# Mutations in a minibinder against lipid A 3-O-deacylase

The target is lipid A 3-O-deacylase from Pseudomonadota.

Target sequence: MRATLPFRRLVLAASLLALPVLSQAATRIEVQAGRSYMDSHGANTGFVEAVFAPHAIGNTRLTWSPDVSAGWIDGRKLSQFRGMRYNTSPSVALLAAGARLRTTDESAWYHPVFFSFQVAGTNHTTQALSTHYQFVSTLGLQFDHVTVGVRHISNGSTHKPNRGETMAVVGLGFEI

Starting binder sequence: QLTPRQYMLKFMAALASGKASREELREIGEEFAEENPKAYQELKDLAKDAGADDGSFFFSFMAMMAGVVPDNQ

This is the structural model for those sequences.
């Protein structure tokens, strides 16, 4: 016998969603490390990020690139949250996908500036990240081999608690 | 006097603190615009490409979209 109709549909849907990504090669890989804050409480964080080929946005000075990342935020041993529905003890792994916006004018002072937005899934929930879905926003500076950025992760106040994670990251970048 | 890129780093540091108010972020942008009017005009020209008409709105919009500025939600 064959797989059930729901399984065949899921495999087909996943395959159709993966085709555009598989048809593109990443042009830049970044390895990022930093410090993330929930309120005043810090935790180490790291990400590996793949940025794909840029696409022009009409006749503007803007491009967008598909942008995927996998990341980690260390857990925090904070006794005030122990035993709560959402605590701070688990480390959180994230898988995120979205877009990085950059500019085209290499002579402009702002050329290194980028903004990215991604949707992420998480393996654990915490006081900072109380849903398995999260929104990831990054404002940063991209140089040939170095990236620095500020990243915020939250559920957009769609579920409480939503203390969020705000982080500073520094990364090494490689064009491939 | 800070360079335009140093102002961007100052803005990013304020965002990273998690404690900067919208007013503090706006003050950084206004100081940048006053001290670096040509660089500010370049941002306004870029903001026009993105459909924004005011560079100070562009800074506020970017901060809101980044989700790092506290706001009543």
């Amino acid at each position: 016998m064959r797989a059930t109709l729901p399984f065949r549909r899921l495999v087909l849907a996943a395959s159709l969603l993966a085709l555009p990504v598989l048809s593109q090669a990443a042009t830049r890989i970044e390895v990022q490390a930093g410090r993330s804050y929930m309120d005043s409480h810090g935790a180490n964080t790291g990400f590996v990020e793949a940025v794909f080929a840029p696409h022009a946005i009409g006749n503007t000075r803007l491009t967008w690139s598909p942008d995927v990342s996998a990341g980690w935020i260390d857990g925090r041993k904070l006794s005030q949250f122990r035993g709560m529905r959402y605590n701070t003890s688990p480390s959180v792994a994230l898988l995120a996908a979205g877009a990085r916006l950059r500019t085209t004018d290499e002579s402009a002072w702002y050329h290194p500036v980028f903004f990215s937005f991604q949707v992420a899934g998480t393996n654990h929930t915490t006081q900072a990240l109380s849903t398995h879905y999260q929104f990831v926003s990054t404002l940063g500076l991209q140089f040939d081999h170095v990236t620095v950025g500020v990243r915020h992760i939250s559920n957009g106040s769609t579920h409480k608690p939503n203390r969020g994670e705000t982080m500073a990251v520094v990364g090494l970048g490689f064009e491939i | 006097q800070l360079t335009p890129r140093q102002y961007m780093l100052k803005f990013m540091a304020a965002l990273a603190s998690g404690k900067a108010s919208r007013e503090e972020l706006r003050e950084i942008g206004e100081e940048f615009a006053e001290e670096n009017p040509k660089a500010y005009q370049e941002l306004k020209d870029l903001a026009k490409d993105a459909g924004a008409d005011d560079g100070s709105f562009f800074f506020s919009f970017m901060a809101m979209m980044a989700g790092v500025v506290p706001d009543n939600q």

All structures and binding outcomes described here come from prediction, and none has been measured.

## Variant 1: F32Y

In the starting design, F32 in the binder's second helix rests against target W109. F32Y adds a hydroxyl to its ring. The variant is predicted to bind far worse, so the starting design is retained.

The calculation cannot place this binder reliably on the target, which leaves no new contacts to interpret. One possibility is that the position needs a nonpolar side chain, since burying a hydroxyl without a hydrogen-bond partner is costly.

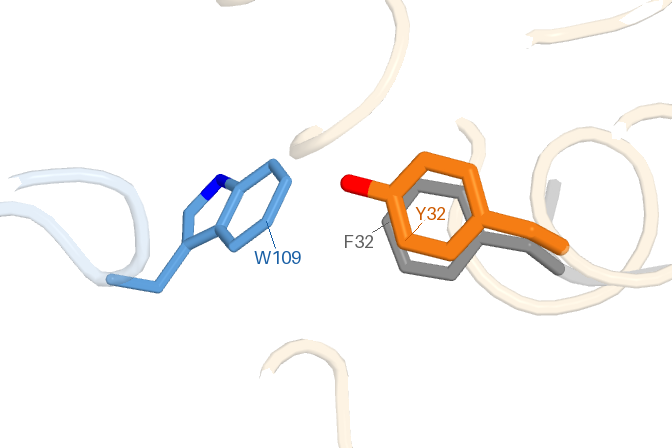
Binder mutation F32Y beside target W109, with the old side chain in gray, the new one in orange and the target in blue. Here and below, any dashes link polar atoms that lie close in one sampled model; the description keeps to bonds found in a majority of the models.

## Variant 2: R5Q, D45E and A66M

Binder R5, in helix 1, hydrogen-bonds to the backbone of target W109 and lies against P112. Binder D45, in helix 3, only grazes target R61, and binder A66, in helix 4, just reaches target F115, S137 and H152. Together, R5Q, D45E and A66M are predicted to improve binding, and all three are carried forward.

Q5 keeps only a faint contact with target W109, and binder M8 loses its packing there. E45 forms a backbone hydrogen bond with target R61. M66 spreads across target S137, T138, V150 and R151 and makes a backbone hydrogen bond to H152. Methionine plausibly fills space that alanine leaves empty, but the gain cannot be assigned to any one mutation.

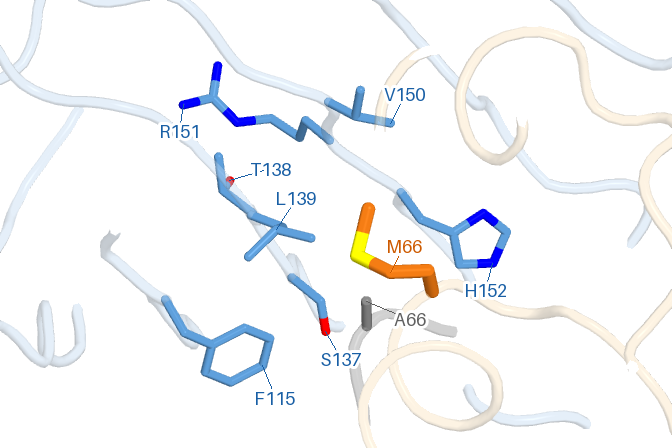
Binder mutation A66M with target F115, S137, T138, L139, V150, R151 and H152.

## Variant 3: Q5R, M12I and S60V

Q5R restores arginine where glutamine skims target W109. M12I replaces a helix 1 methionine that spans target L139, G140, L141, V148, G149 and V150. S60V alters a helix 4 residue with no persistent target contact. Predicted binding is about the same as for the best design so far, and none of the mutations is kept.

R5 recovers its original contacts, while I12 no longer reaches target L141 or V148. Elsewhere, binder M8 and A16 gain contacts with target W109 and A168, respectively, and binder M65 loses those with target F117 and S137. Gains and losses may cancel, so the individual mutations need not be neutral.

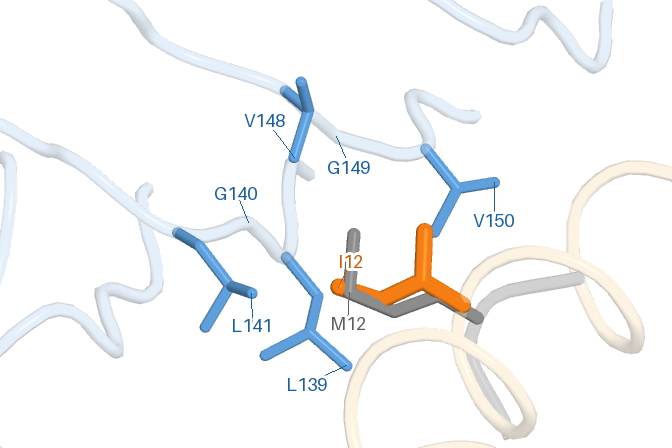
Binder mutation M12I with target L139, G140, L141, V148, G149 and V150.

## Variant 4: M65F

Binder M65, in helix 4, sits against target F115 and F117 and makes a backbone hydrogen bond to S137. M65F puts an aromatic ring next to those two phenylalanines. This mutation is predicted to weaken binding and is dropped.

F65 still meets both rings and touches target S137, though without the hydrogen bond in this model. The rigid, bulkier ring probably fits the site less well than a flexible methionine, despite its aromatic neighbors.

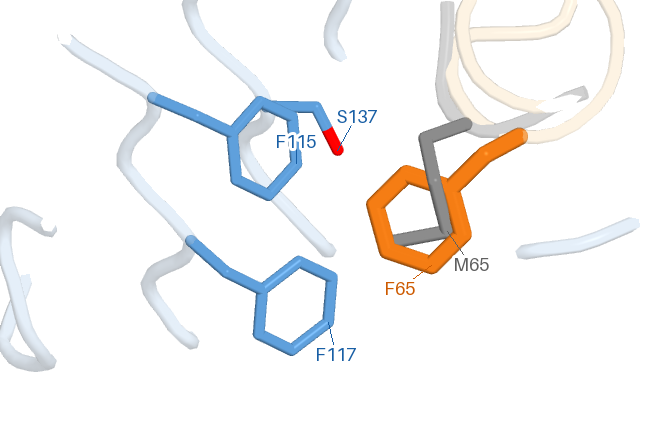
Binder mutation M65F with target F115, F117 and S137.

## Variant 5: M62I

M62I introduces a shorter, branched side chain in helix 4, where methionine contacts target F115 in the best design so far. The calculation favors the variant, and I62 is carried forward.

I62 touches both F115 and L139 of the target, and the adjacent binder residue F61 now also settles against F115. The compact isoleucine appears to seat this part of the helix more snugly on the nonpolar face of the target's strands.

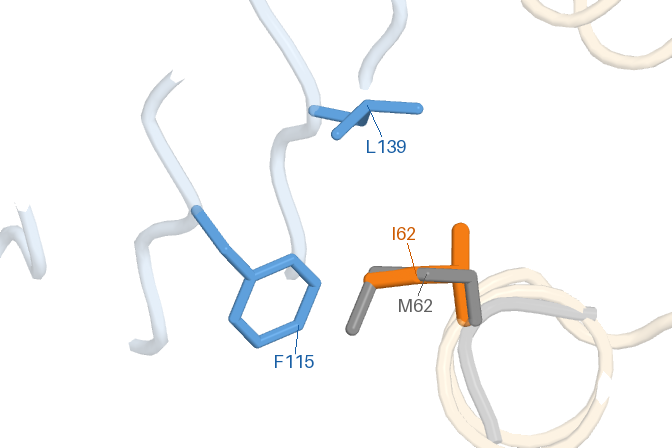
Binder mutation M62I with target F115 and L139.

## Variant 6: M12I, F58M and M65F

This variant combines M12I, F58M and M65F. Binder M12 covers target L139 to L141 and V148 to V150, and binder M65 engages target F115, F117 and S137. F58, in the binder's helix 4, has no consistent contact with the target. The combination is predicted to impair binding severely and is discarded.

No reliable bound arrangement emerges. Replacing two flexible interface methionines may spoil the fit, and F58M could disturb the binder's own packing, but these effects cannot be separated.

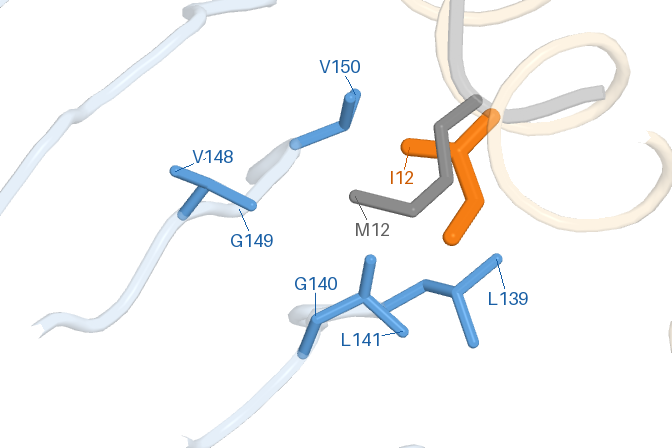
Binder mutation M12I, with the variant superimposed on the earlier design's pose, beside target L139 to L141 and V148 to V150.

## Variant 7: Y40F

Y40F removes the hydroxyl from a helix 3 tyrosine that makes no lasting contact with the target. Predicted binding is essentially unchanged, and Y40 stays.

F40 does not engage the target either, which suggests that the hydroxyl matters little to the interface.

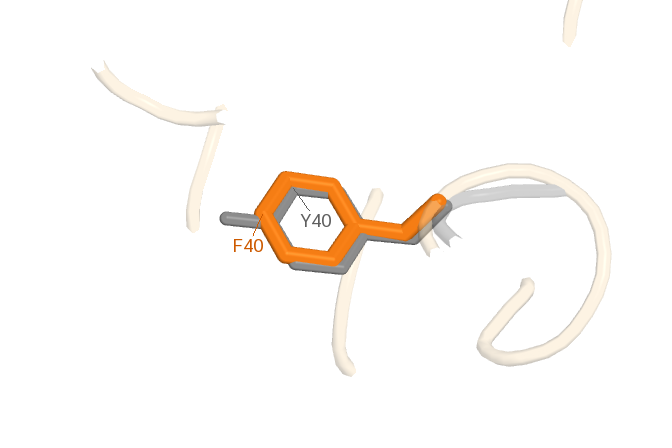
Binder mutation Y40F, with no target residue near enough to be drawn.

## Variant 8: M12I

Here M12I is made alone, at the methionine that bridges the target strand segments L139 to L141 and V148 to V150. The variant is predicted to bind more weakly than the best design so far, so M12 is retained.

I12 holds target L139, G140, G149 and V150 but loses L141 and V148. Binder L15 and A16 gain contacts with target V150 and A168, respectively, apparently without compensating. Glycines leave a hollow in a strand surface, and a long, unbranched methionine can probably lie along it better than isoleucine. The neutral result of variant 3 may reflect its accompanying mutations or its different parent design.

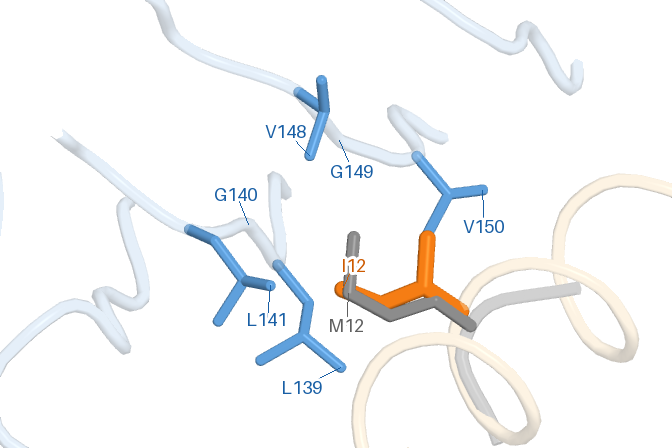
Binder mutation M12I against target L139 to L141 and V148 to V150.

## Variant 9: S56M

Binder S56, in helix 4, has no stable contact with the target, and S56M replaces it with a longer, nonpolar residue. The mutation is predicted to strengthen binding and becomes part of the best design so far.

M56 also lacks a stable target contact, so the contacts do not explain the gain. Methionine favors helices more than serine does and might steady helix 4.

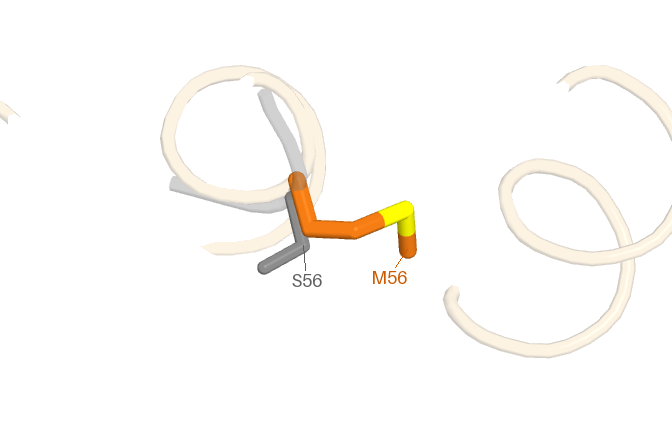
Binder mutation S56M, with no target residue close enough to appear.

## Variant 10: M12I, R22K and M65F

M12I alters the methionine lying over target L139 to L141 and V148 to V150, and M65F the one at target F115, F117 and S137. R22K exchanges one positive residue for another at a helix 2 position without regular target contact. The variant is disfavored by the calculation and is not kept.

I12 again gives up target L141 and V148, and K22 stays off the interface. At target W109, binder Q5 gains a hydrogen bond to the backbone while binder M8 loses its packing. F65 keeps its hydrogen bond to target S137 this time, so phenylalanine does not necessarily break that bond. M12I and M65F are each disfavored alone and are the likely causes.

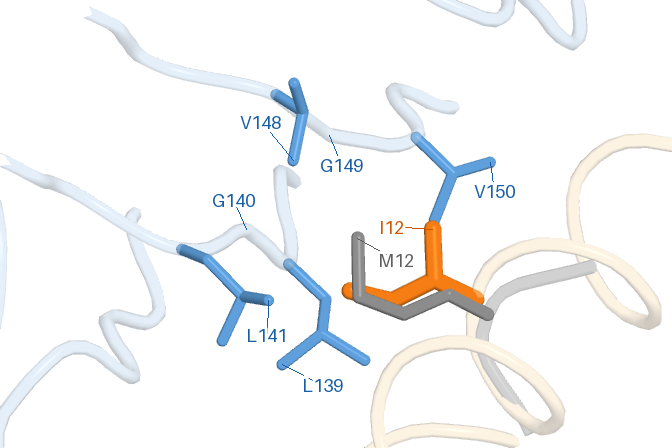
Binder mutation M12I near target L139, G140, L141, V148, G149 and V150.

## Variant 11: M12L

M12L places leucine where methionine stretches across target L139 to L141 and V148 to V150. The result is a binder predicted to bind far more weakly, and M12 remains.

L12 preserves the contacts with target L139, G140, L141 and V150 but misses V148 and G149. Both branched replacements thus lose target V148, which suggests that this site needs methionine's reach and slim shape as well as its hydrophobicity. The contacts do not show why leucine fares worse than isoleucine.

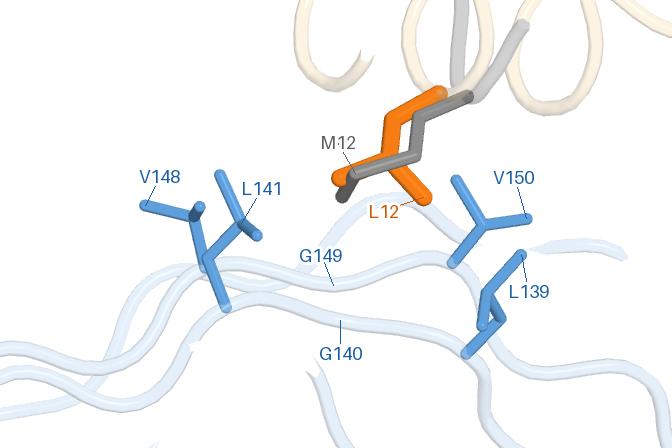
Binder mutation M12L with target L139 to L141 and V148 to V150.

## Variant 12: G29A

G29A adds a methyl group in helix 2, at a glycine that does not consistently touch the target. The calculation neither favors nor disfavors it, and G29 is kept.

A29 gains no target contact, and binder D49 loses its packing against target R61. Alanine usually stabilizes a helix relative to glycine, but no benefit to predicted binding is evident here.

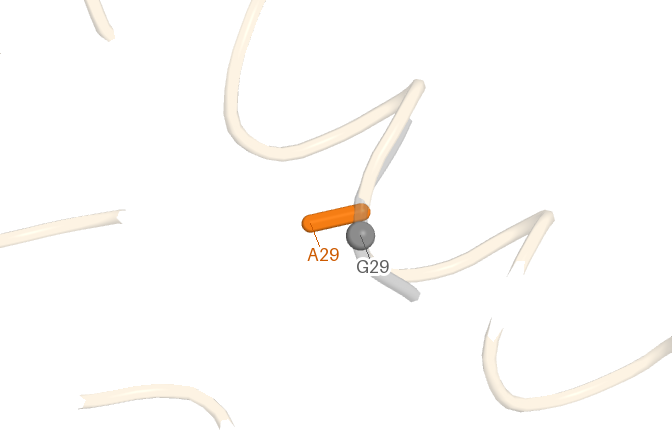
Binder mutation G29A, with no target residue within drawing range.

## Variant 13: F32M

F32M replaces the helix 2 ring that leans on target W109 with a flexible, nonpolar chain. The variant is predicted to bind about as well as the best design so far, which keeps F32.

M32 maintains the contact with target W109, so an aromatic ring seems unnecessary. Taken with F32Y, this suggests that the position accepts a different nonpolar shape more readily than the polarity or added length of a ring hydroxyl.

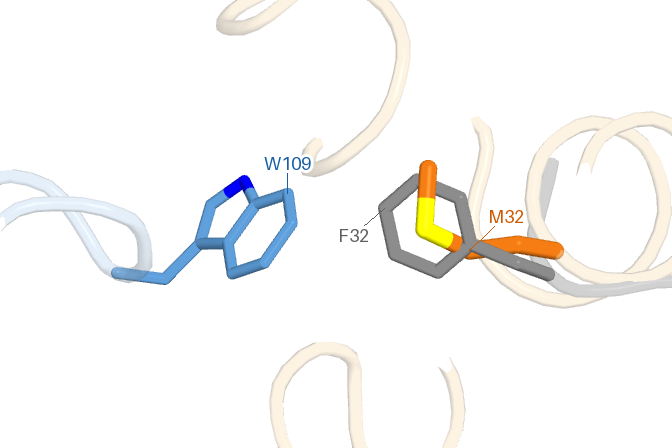
Binder mutation F32M with target W109.

## Variant 14: F61Q

Binder F61, in helix 4, lies against target F115, and F61Q exchanges its ring for a polar amide. This mutation is predicted to weaken binding greatly and is rejected.

Q61 makes no sustained contact with the target. Binder M8 also loses its packing with target W109, although binder Q5 gains a hydrogen bond to that residue's backbone. An amide is probably a poor partner for target F115, and removing the ring may also loosen the binder's nearby hydrophobic packing.

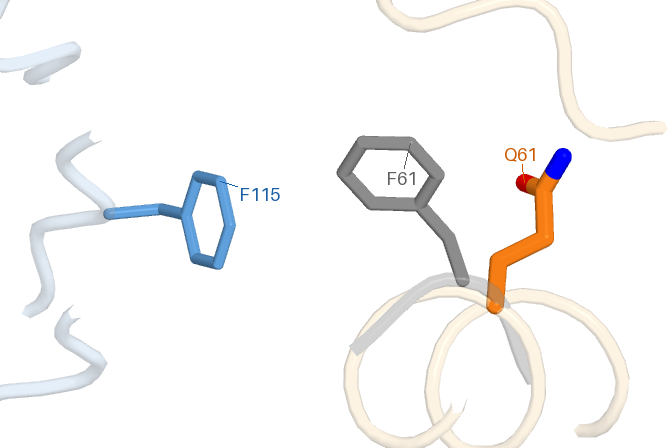
Binder mutation F61Q with target F115.

## Variant 15: V68I

V68I slightly enlarges a residue in the loop after helix 4, where valine has no persistent target contact. Predicted binding stays about level, and the mutation is not adopted.

I68 likewise stays clear of the target, so the extra carbon presumably has nothing there to rest against.

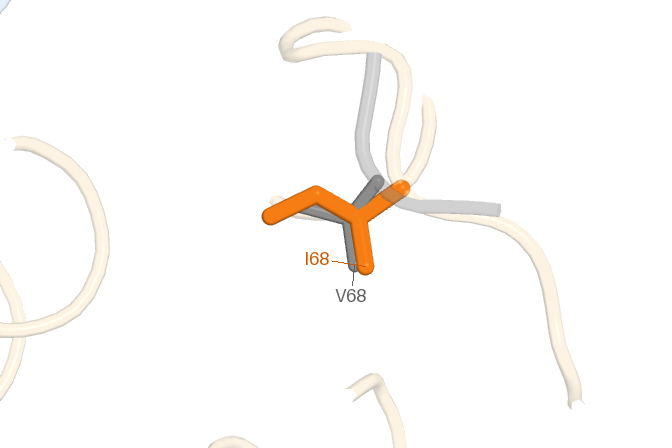
Binder mutation V68I, with no target residue near enough to be shown.

## The final design and what the predictions favor

The best design overall is variant 9, which carries R5Q, D45E, S56M, M62I and A66M. It is predicted to bind far more tightly than the starting design, and its interface is modelled with confidence.

Final binder sequence: QLTPQQYMLKFMAALASGKASREELREIGEEFAEENPKAYQELKELAKDAGADDGMFFFSFIAMMMGVVPDNQ

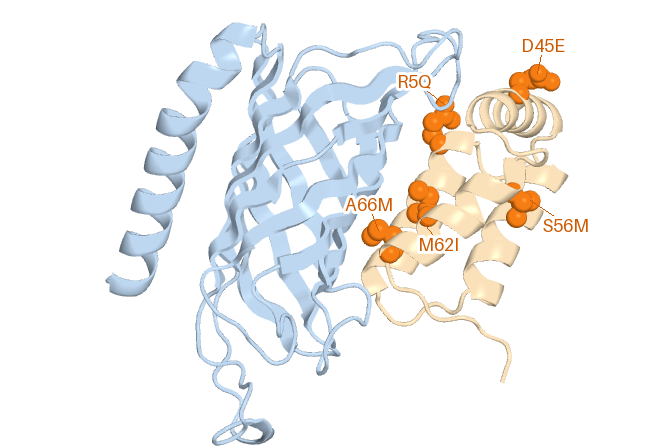
The final complex, with the target in pale blue, the binder in pale orange and the side chains that differ from the start as orange spheres.

The predictions favor a largely nonpolar binder face, with helices 1 and 4 laid across the target's strands. In helix 1, position 12 is best served by a long, unbranched methionine over target G140 and G149, flanked by binder L9, F11, L15 and A16 on target L139, L141 and V150. In helix 4, the preferred residues around target F115 are an aromatic F61, a compact I62 and a flexible M65. Binder M66 extends this surface to target R151 and H152, although it is favored only as part of a combination. Methionine is also preferred to serine at binder position 56, apparently through an indirect effect.

Target W109 is surrounded by binder P4, M8, F32, A39, E42 and L43, with phenylalanine and methionine serving about equally at position 32. Binder L46 covers target L62, T103 and Y110. Beside it, target R61 provides a polar anchor, forming a salt bridge with binder D49 and a backbone hydrogen bond with binder E45.

In the binder, the predictions argue against isoleucine or leucine at position 12, tyrosine at 32, glutamine at 61 and phenylalanine at 65. They offer little reward for conservative changes away from the interface at positions 29, 40 and 68.